Designing a nanobody against a DUF2187 domain-containing protein

The target, a DUF2187 domain-containing protein from unclassified Vequintavirinae, or possibly one domain of it: MKDLMGIEMKVGDKVDFTYDDRKTIFKGIITRIIPSKGLAEIEYVDPTWTRTQRIRRTSKYIVKIK

The starting nanobody: AVQLQASGGGFVQPGGSLRLSCAASGFTSGPSRTGWFRQAPGKEREFVSSISSSDGSTNYADSVKGRFTISRDNSKNTVYLQMNSLRAEDTATYYCAKVVYSYYGPGKLYWGQGTQVTVSS

The site on the target took in loop residues L4, M5, G6, I7, I65 and K66, strand residues D16, I25, F26, K27, V63 and K64, and the helical K60. Numbering runs sequentially along each chain and follows no antibody scheme.

Every structure and binding effect here was computed, not measured. Each trial made one or two swaps in the best nanobody so far, called the parent.

Trial 1. S50R+Y103D put a positive charge in CDR2 and a negative one in CDR3. The starting design had no reliable position on the target, so neither old residue had assignable contacts. The pair was computed to be unfavorable and was dropped. Its placement was also uncertain, leaving the cause unknown.

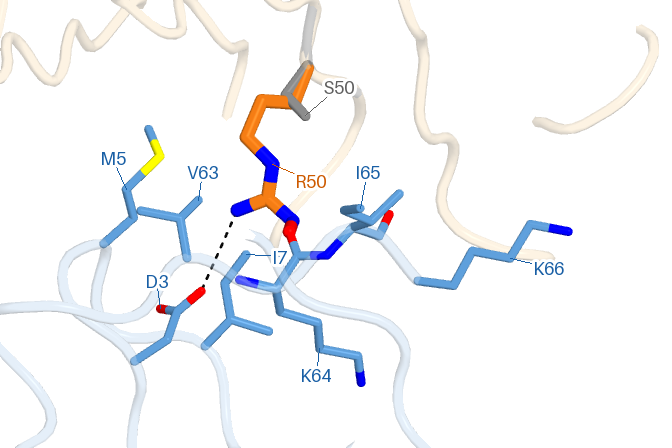
S50R with target D3, M5, I7, V63, K64, I65 and K66, the old binder laid onto the new pose; in close-ups the old side chain is gray, the new one orange and target residues blue. Each close-up shows one of several predicted models, with close polar atoms joined by dashes; the discussion ignores those that don't recur across predictions.

Trial 2. S102T added a methyl group to a CDR3 serine with no established partner. The swap was predicted to diminish binding, so the parent stayed. No dependable complex emerged to suggest why.

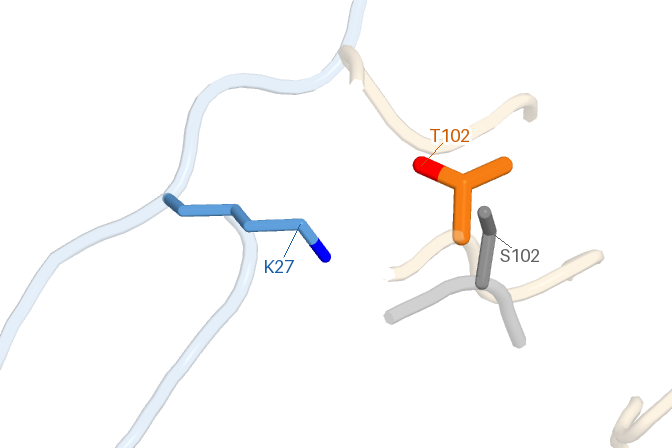
S102T, shown with target K27.

Trial 3. T34K replaced a CDR1 threonine, its contacts likewise unknown, with a long, positive lysine. This variant was expected to be a weaker binder and was set aside. It too lacked a credible docking position from which to read a reason.

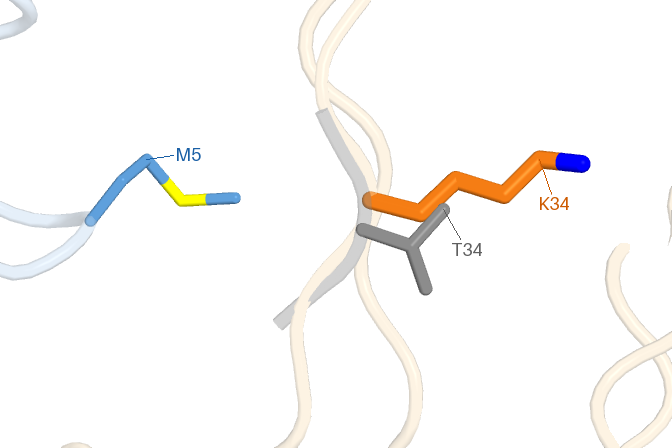
T34K, shown with target M5.

Trial 4. P31D exchanged a rigid CDR1 proline, also without assignable contacts, for aspartate. The swap was predicted to boost binding, and the design became the parent. The nanobody now had a defined pose, in which D31 rested against target K66 and formed a salt bridge with it. Pairing with that terminal lysine probably helped settle the complex, though removing the proline may also have relaxed the loop.

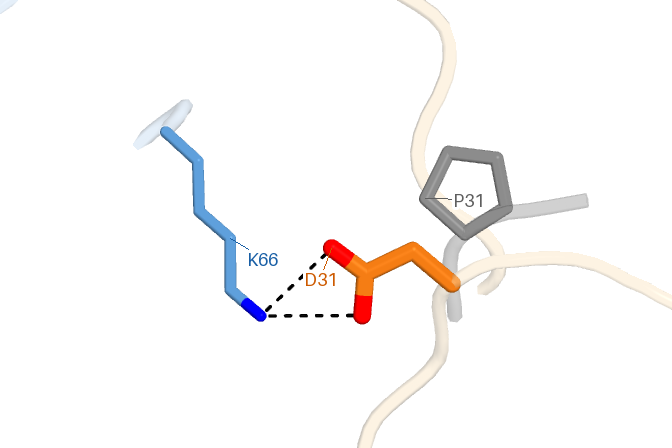
P31D, shown with target K66.

Trial 5. D31I put a hydrophobic side chain in place of the aspartate paired with target K66. The variant was predicted to bind more weakly, so D31 stayed. The pose became uncertain again. Isoleucine cannot form a salt bridge, which suggested that aspartate offered something beyond the mere absence of proline.

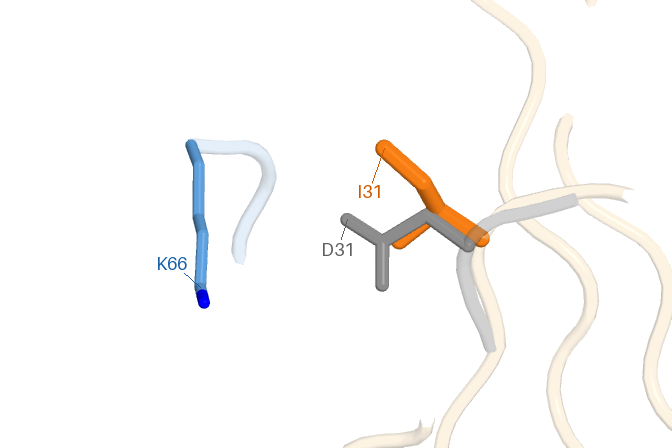
D31I, shown with target K66.

Trial 6. S54E placed glutamate where a CDR2 serine hydrogen-bonded to target K66. Predicted binding was essentially unchanged, and the parent was kept. Despite its complementary charge, E54 found no lasting partner on the target. The serine's hydrogen bond apparently contributed little.

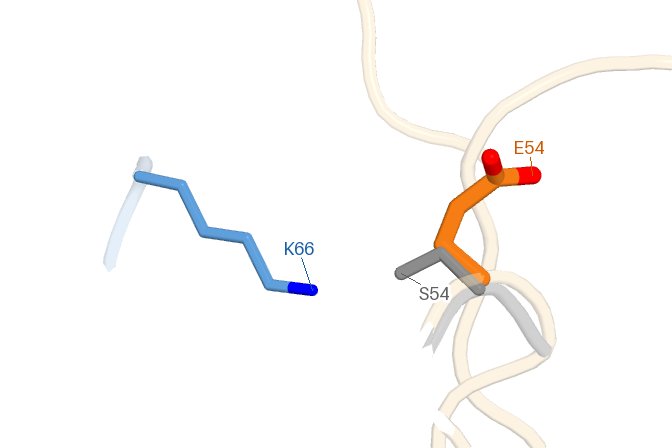
S54E, shown with target K66.

Trial 7. A97S+V99K altered two CDR3 residues: A97 grazed target M5, and V99 sat against target M5 and V63. The pair was computed to be strongly unfavorable and was discarded. The nanobody could no longer be placed reliably. Pushing a charged lysine into a hydrophobic contact was a plausible cause, but neither swap was tested alone.

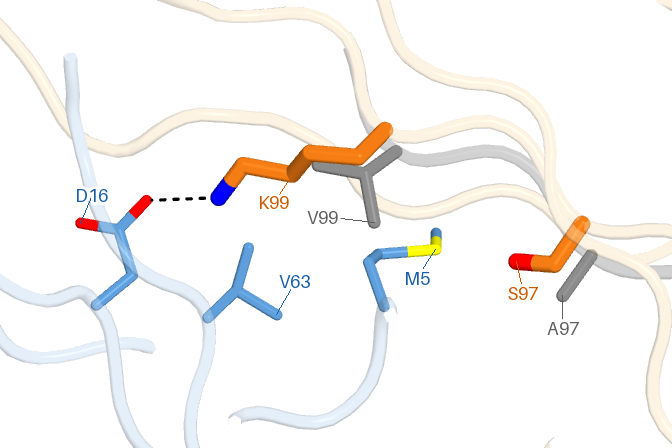
A97S+V99K, shown with target M5, D16 and V63.

Trial 8. N59S shortened a CDR2 residue lying against target G6. The swap was computed to be roughly neutral, so N59 remained. Serine kept the contact and added a hydrogen bond to the G6 backbone. Either small polar residue seemed to suit this spot, perhaps because a new hydrogen bond often just replaces one to water.

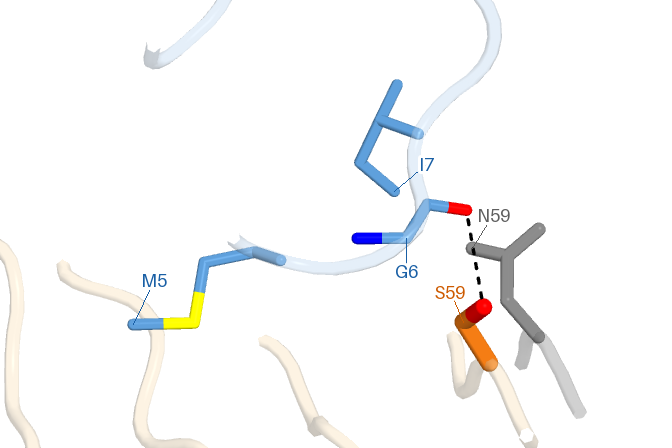
N59S, shown with target M5, G6 and I7.

Trial 9. V99F+Y104G enlarged the valine touching target M5 and V63 and removed a CDR3 tyrosine that had no persistent contact. The design was predicted to bind far more tightly and became the parent. F99 lay against target D16 and V63, while G104 stayed unengaged. Elsewhere, binder N59 gained a hydrogen bond to the target G6 backbone, and binder P106 met target F26. The aromatic ring may have filled the interface better, and glycine may have let CDR3 resettle, but their shares could not be separated.

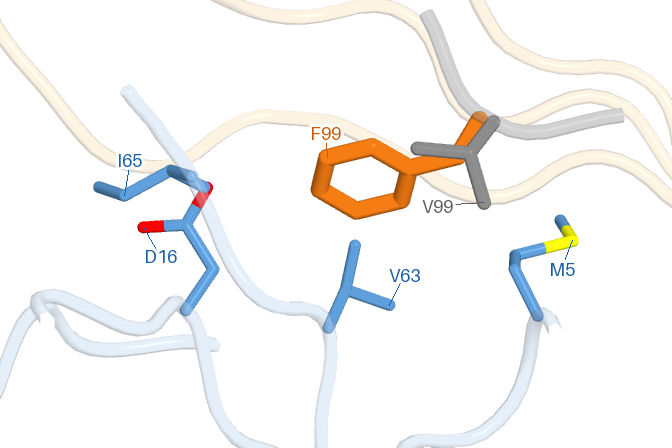
V99F, shown with target M5, D16, V63 and I65.

Trial 10. G107K gave a long side chain to a CDR3 glycine whose backbone hydrogen-bonded to target D16. It was predicted to diminish binding and was not kept. K107 held no stable contact. Binder K108 gained a salt bridge to target D16, and F99 reached target I65. However, binder N59 and G105 lost their hydrogen bonds to target G6 and K27, and P106 left target I25. The loop probably needed glycine's small size or flexibility to lie as it had.

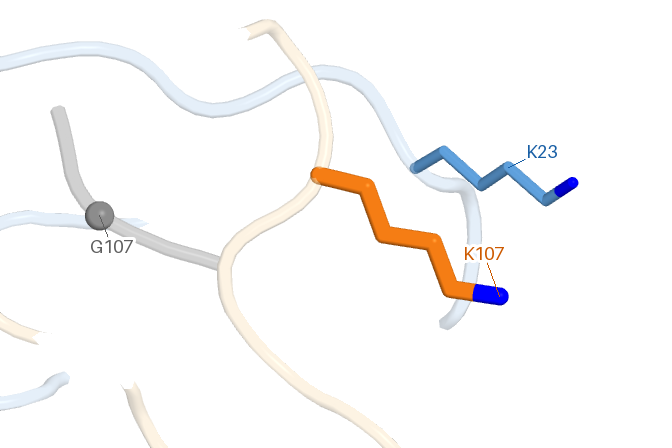
G107K with target K23, the old binder laid onto the new pose.

Trial 11. S54E+G107H changed a serine that now only brushed target K66, along with the glycine bonded to target D16. The result was expected to be a much weaker binder, and the parent stood. E54 had no steady partner, while H107 pressed on target D16 and I65 without the backbone hydrogen bond. Binder F99 shifted from target D16 to I65, Y101 lost its hold on I65, and N59 lost its bond to target G6. Crowding by histidine seemed the likelier cause, since S54E alone had been neutral, though in an earlier parent.

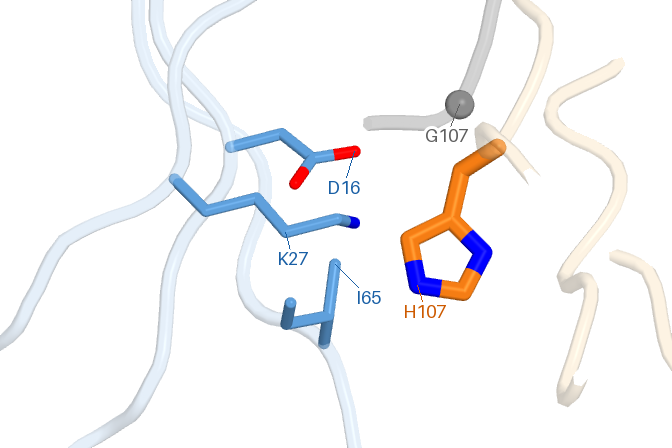
G107H, shown with target D16, K27 and I65.

Trial 12. D31G+G105Y replaced the aspartate bridging to target K66 and a CDR3 glycine whose backbone bonded to target K27. Together they were computed to be unfavorable, and neither was carried forward. G31 no longer engaged the target, whereas Y105 preserved the backbone bond and binder P106 gained contact with K27. The missing salt bridge could have explained the decline, although a cost from the bulky tyrosine could not be excluded.

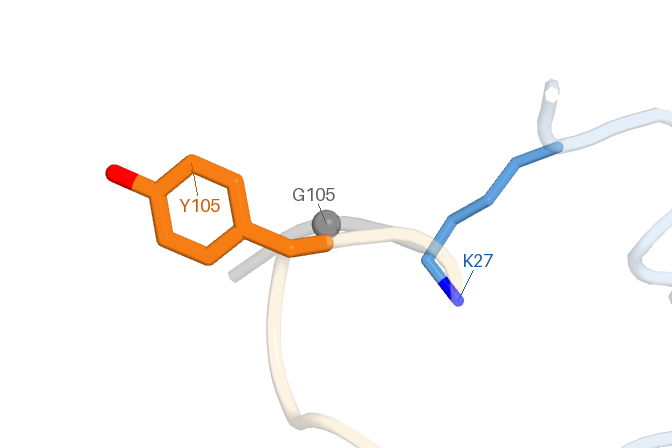
G105Y, shown with target K27.

Trial 13. Y103S+G105P trimmed a CDR3 tyrosine with no lasting contact and put proline at the glycine bonded to target K27. The pair was predicted to boost binding, giving a new parent. S103 and P105 each only skimmed K27, and the hydrogen bond from position 105 was gone, so contacts did not explain the gain. Proline may have stiffened the loop in a useful shape, or losing the tyrosine may have helped.

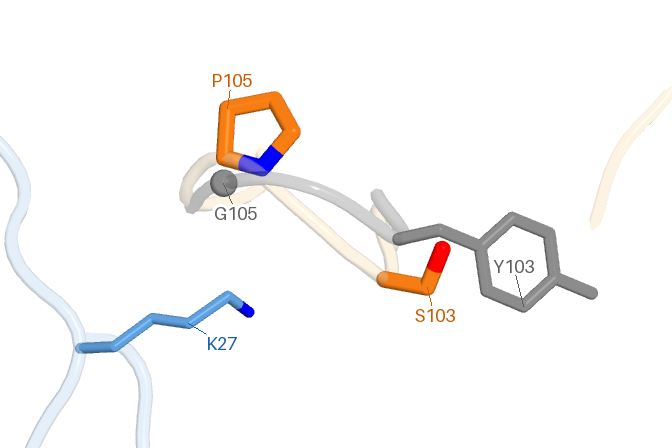
Y103S+G105P, shown with target K27.

Trial 14. R33D+G107M reversed the charge of a CDR1 arginine lying across target M5 and I7, and enlarged the glycine bonded to target D16. This design was predicted to bind far more weakly and was rejected. No trustworthy pose remained. Aspartate lacks arginine's long stem for covering hydrophobic residues, and methionine may have crowded CDR3; either or both could have been responsible.

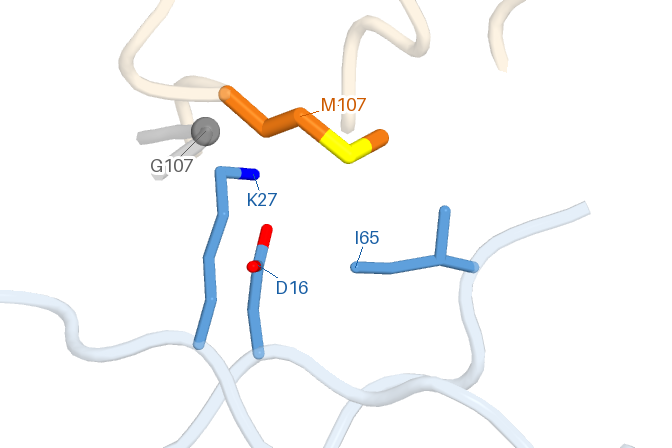
G107M, shown with target D16, K27 and I65.

Trial 15. S102R introduced arginine at a CDR3 serine whose backbone hydrogen-bonded to target K27. Binding was expected to stay about the same, and the parent was retained. R102 made only glancing contact with K27, and the salt bridge between binder D31 and target K66 disappeared. The contacts did not show why these losses cost so little; perhaps the rest of the interface now held well enough without them.

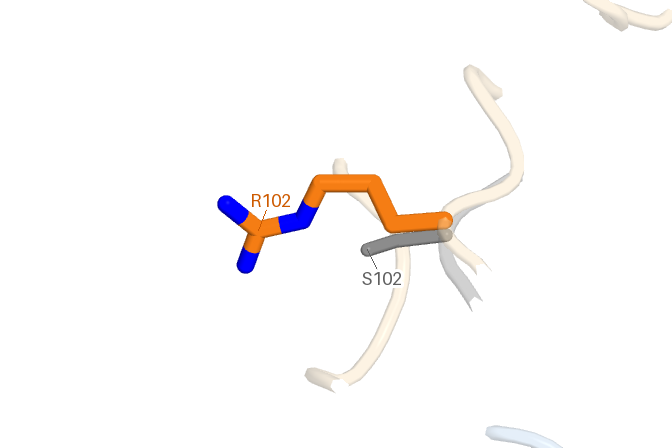
S102R, with no target residue close enough to be drawn.

Trial 16. G107I put a branched hydrophobic residue at the glycine bonded to target D16. The swap was computed to be highly unfavorable, and glycine stayed. I107 found no stable partner, binder S102 lost its bond to target K27, and P106 came away from target I25 and F26. Binder K108 formed a salt bridge with target D16 but also approached the like-charged K27. As with lysine, a side chain here appeared to pull CDR3 out of its fit.

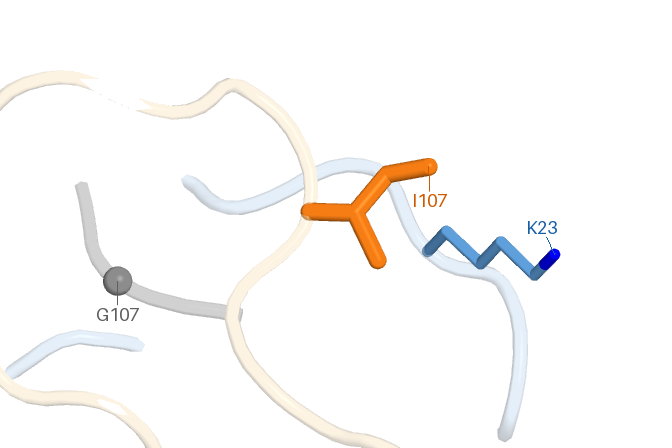
G107I with target K23, the old binder laid onto the new pose.

The best design came from trial 13. It carried P31D+V99F+Y103S+Y104G+G105P, had a confidently modelled interface, and was predicted to bind far more tightly than the start.

Its sequence: AVQLQASGGGFVQPGGSLRLSCAASGFTSGDSRTGWFRQAPGKEREFVSSISSSDGSTNYADSVKGRFTISRDNSKNTVYLQMNSLRAEDTATYYCAKFVYSSGPPGKLYWGQGTQVTVSS

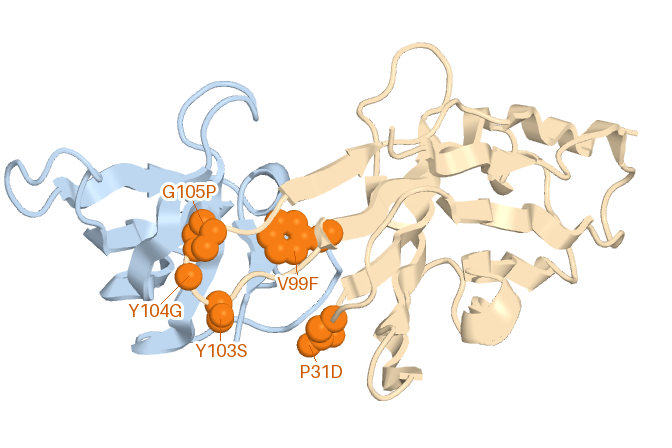
The whole final complex, with the target pale blue, the binder pale orange and side chains that differ from the start as orange spheres.

So what did this target want from a binder? The predictions favored broad, largely nonpolar cover for the target loop from L4 to I7. Framework F37 lay on L4 and M5, framework F47 on M5 and G6, binder L109 on L4, and binder R33 on M5 and I7. Small polar residues at binder positions 50 and 59 hydrogen-bonded to that loop's backbone, with serine serving about as well as asparagine at 59. Of these positions, only 59 was varied alone.

In CDR3, they favored aromatic F99 against target D16 and V63, Y101 against target I65, and P106 across target I25, F26 and K27, although Y101 and P106 were never swapped. The compact S103, G104 and P105 may have shaped the loop, but like F99 they arrived in paired swaps. The clearest preference was glycine at 107, its backbone bonded to target D16. In CDR1, aspartate at 31 was favored opposite target K66, while binder positions 54 and 102 each tolerated a charged replacement without gain.

The predictions argued against bulky side chains at 107 and proline or isoleucine at 31, and, less certainly, against lysine at 99 or aspartate at 33. A new salt bridge did not make up for disturbing the way CDR3 lay on the target.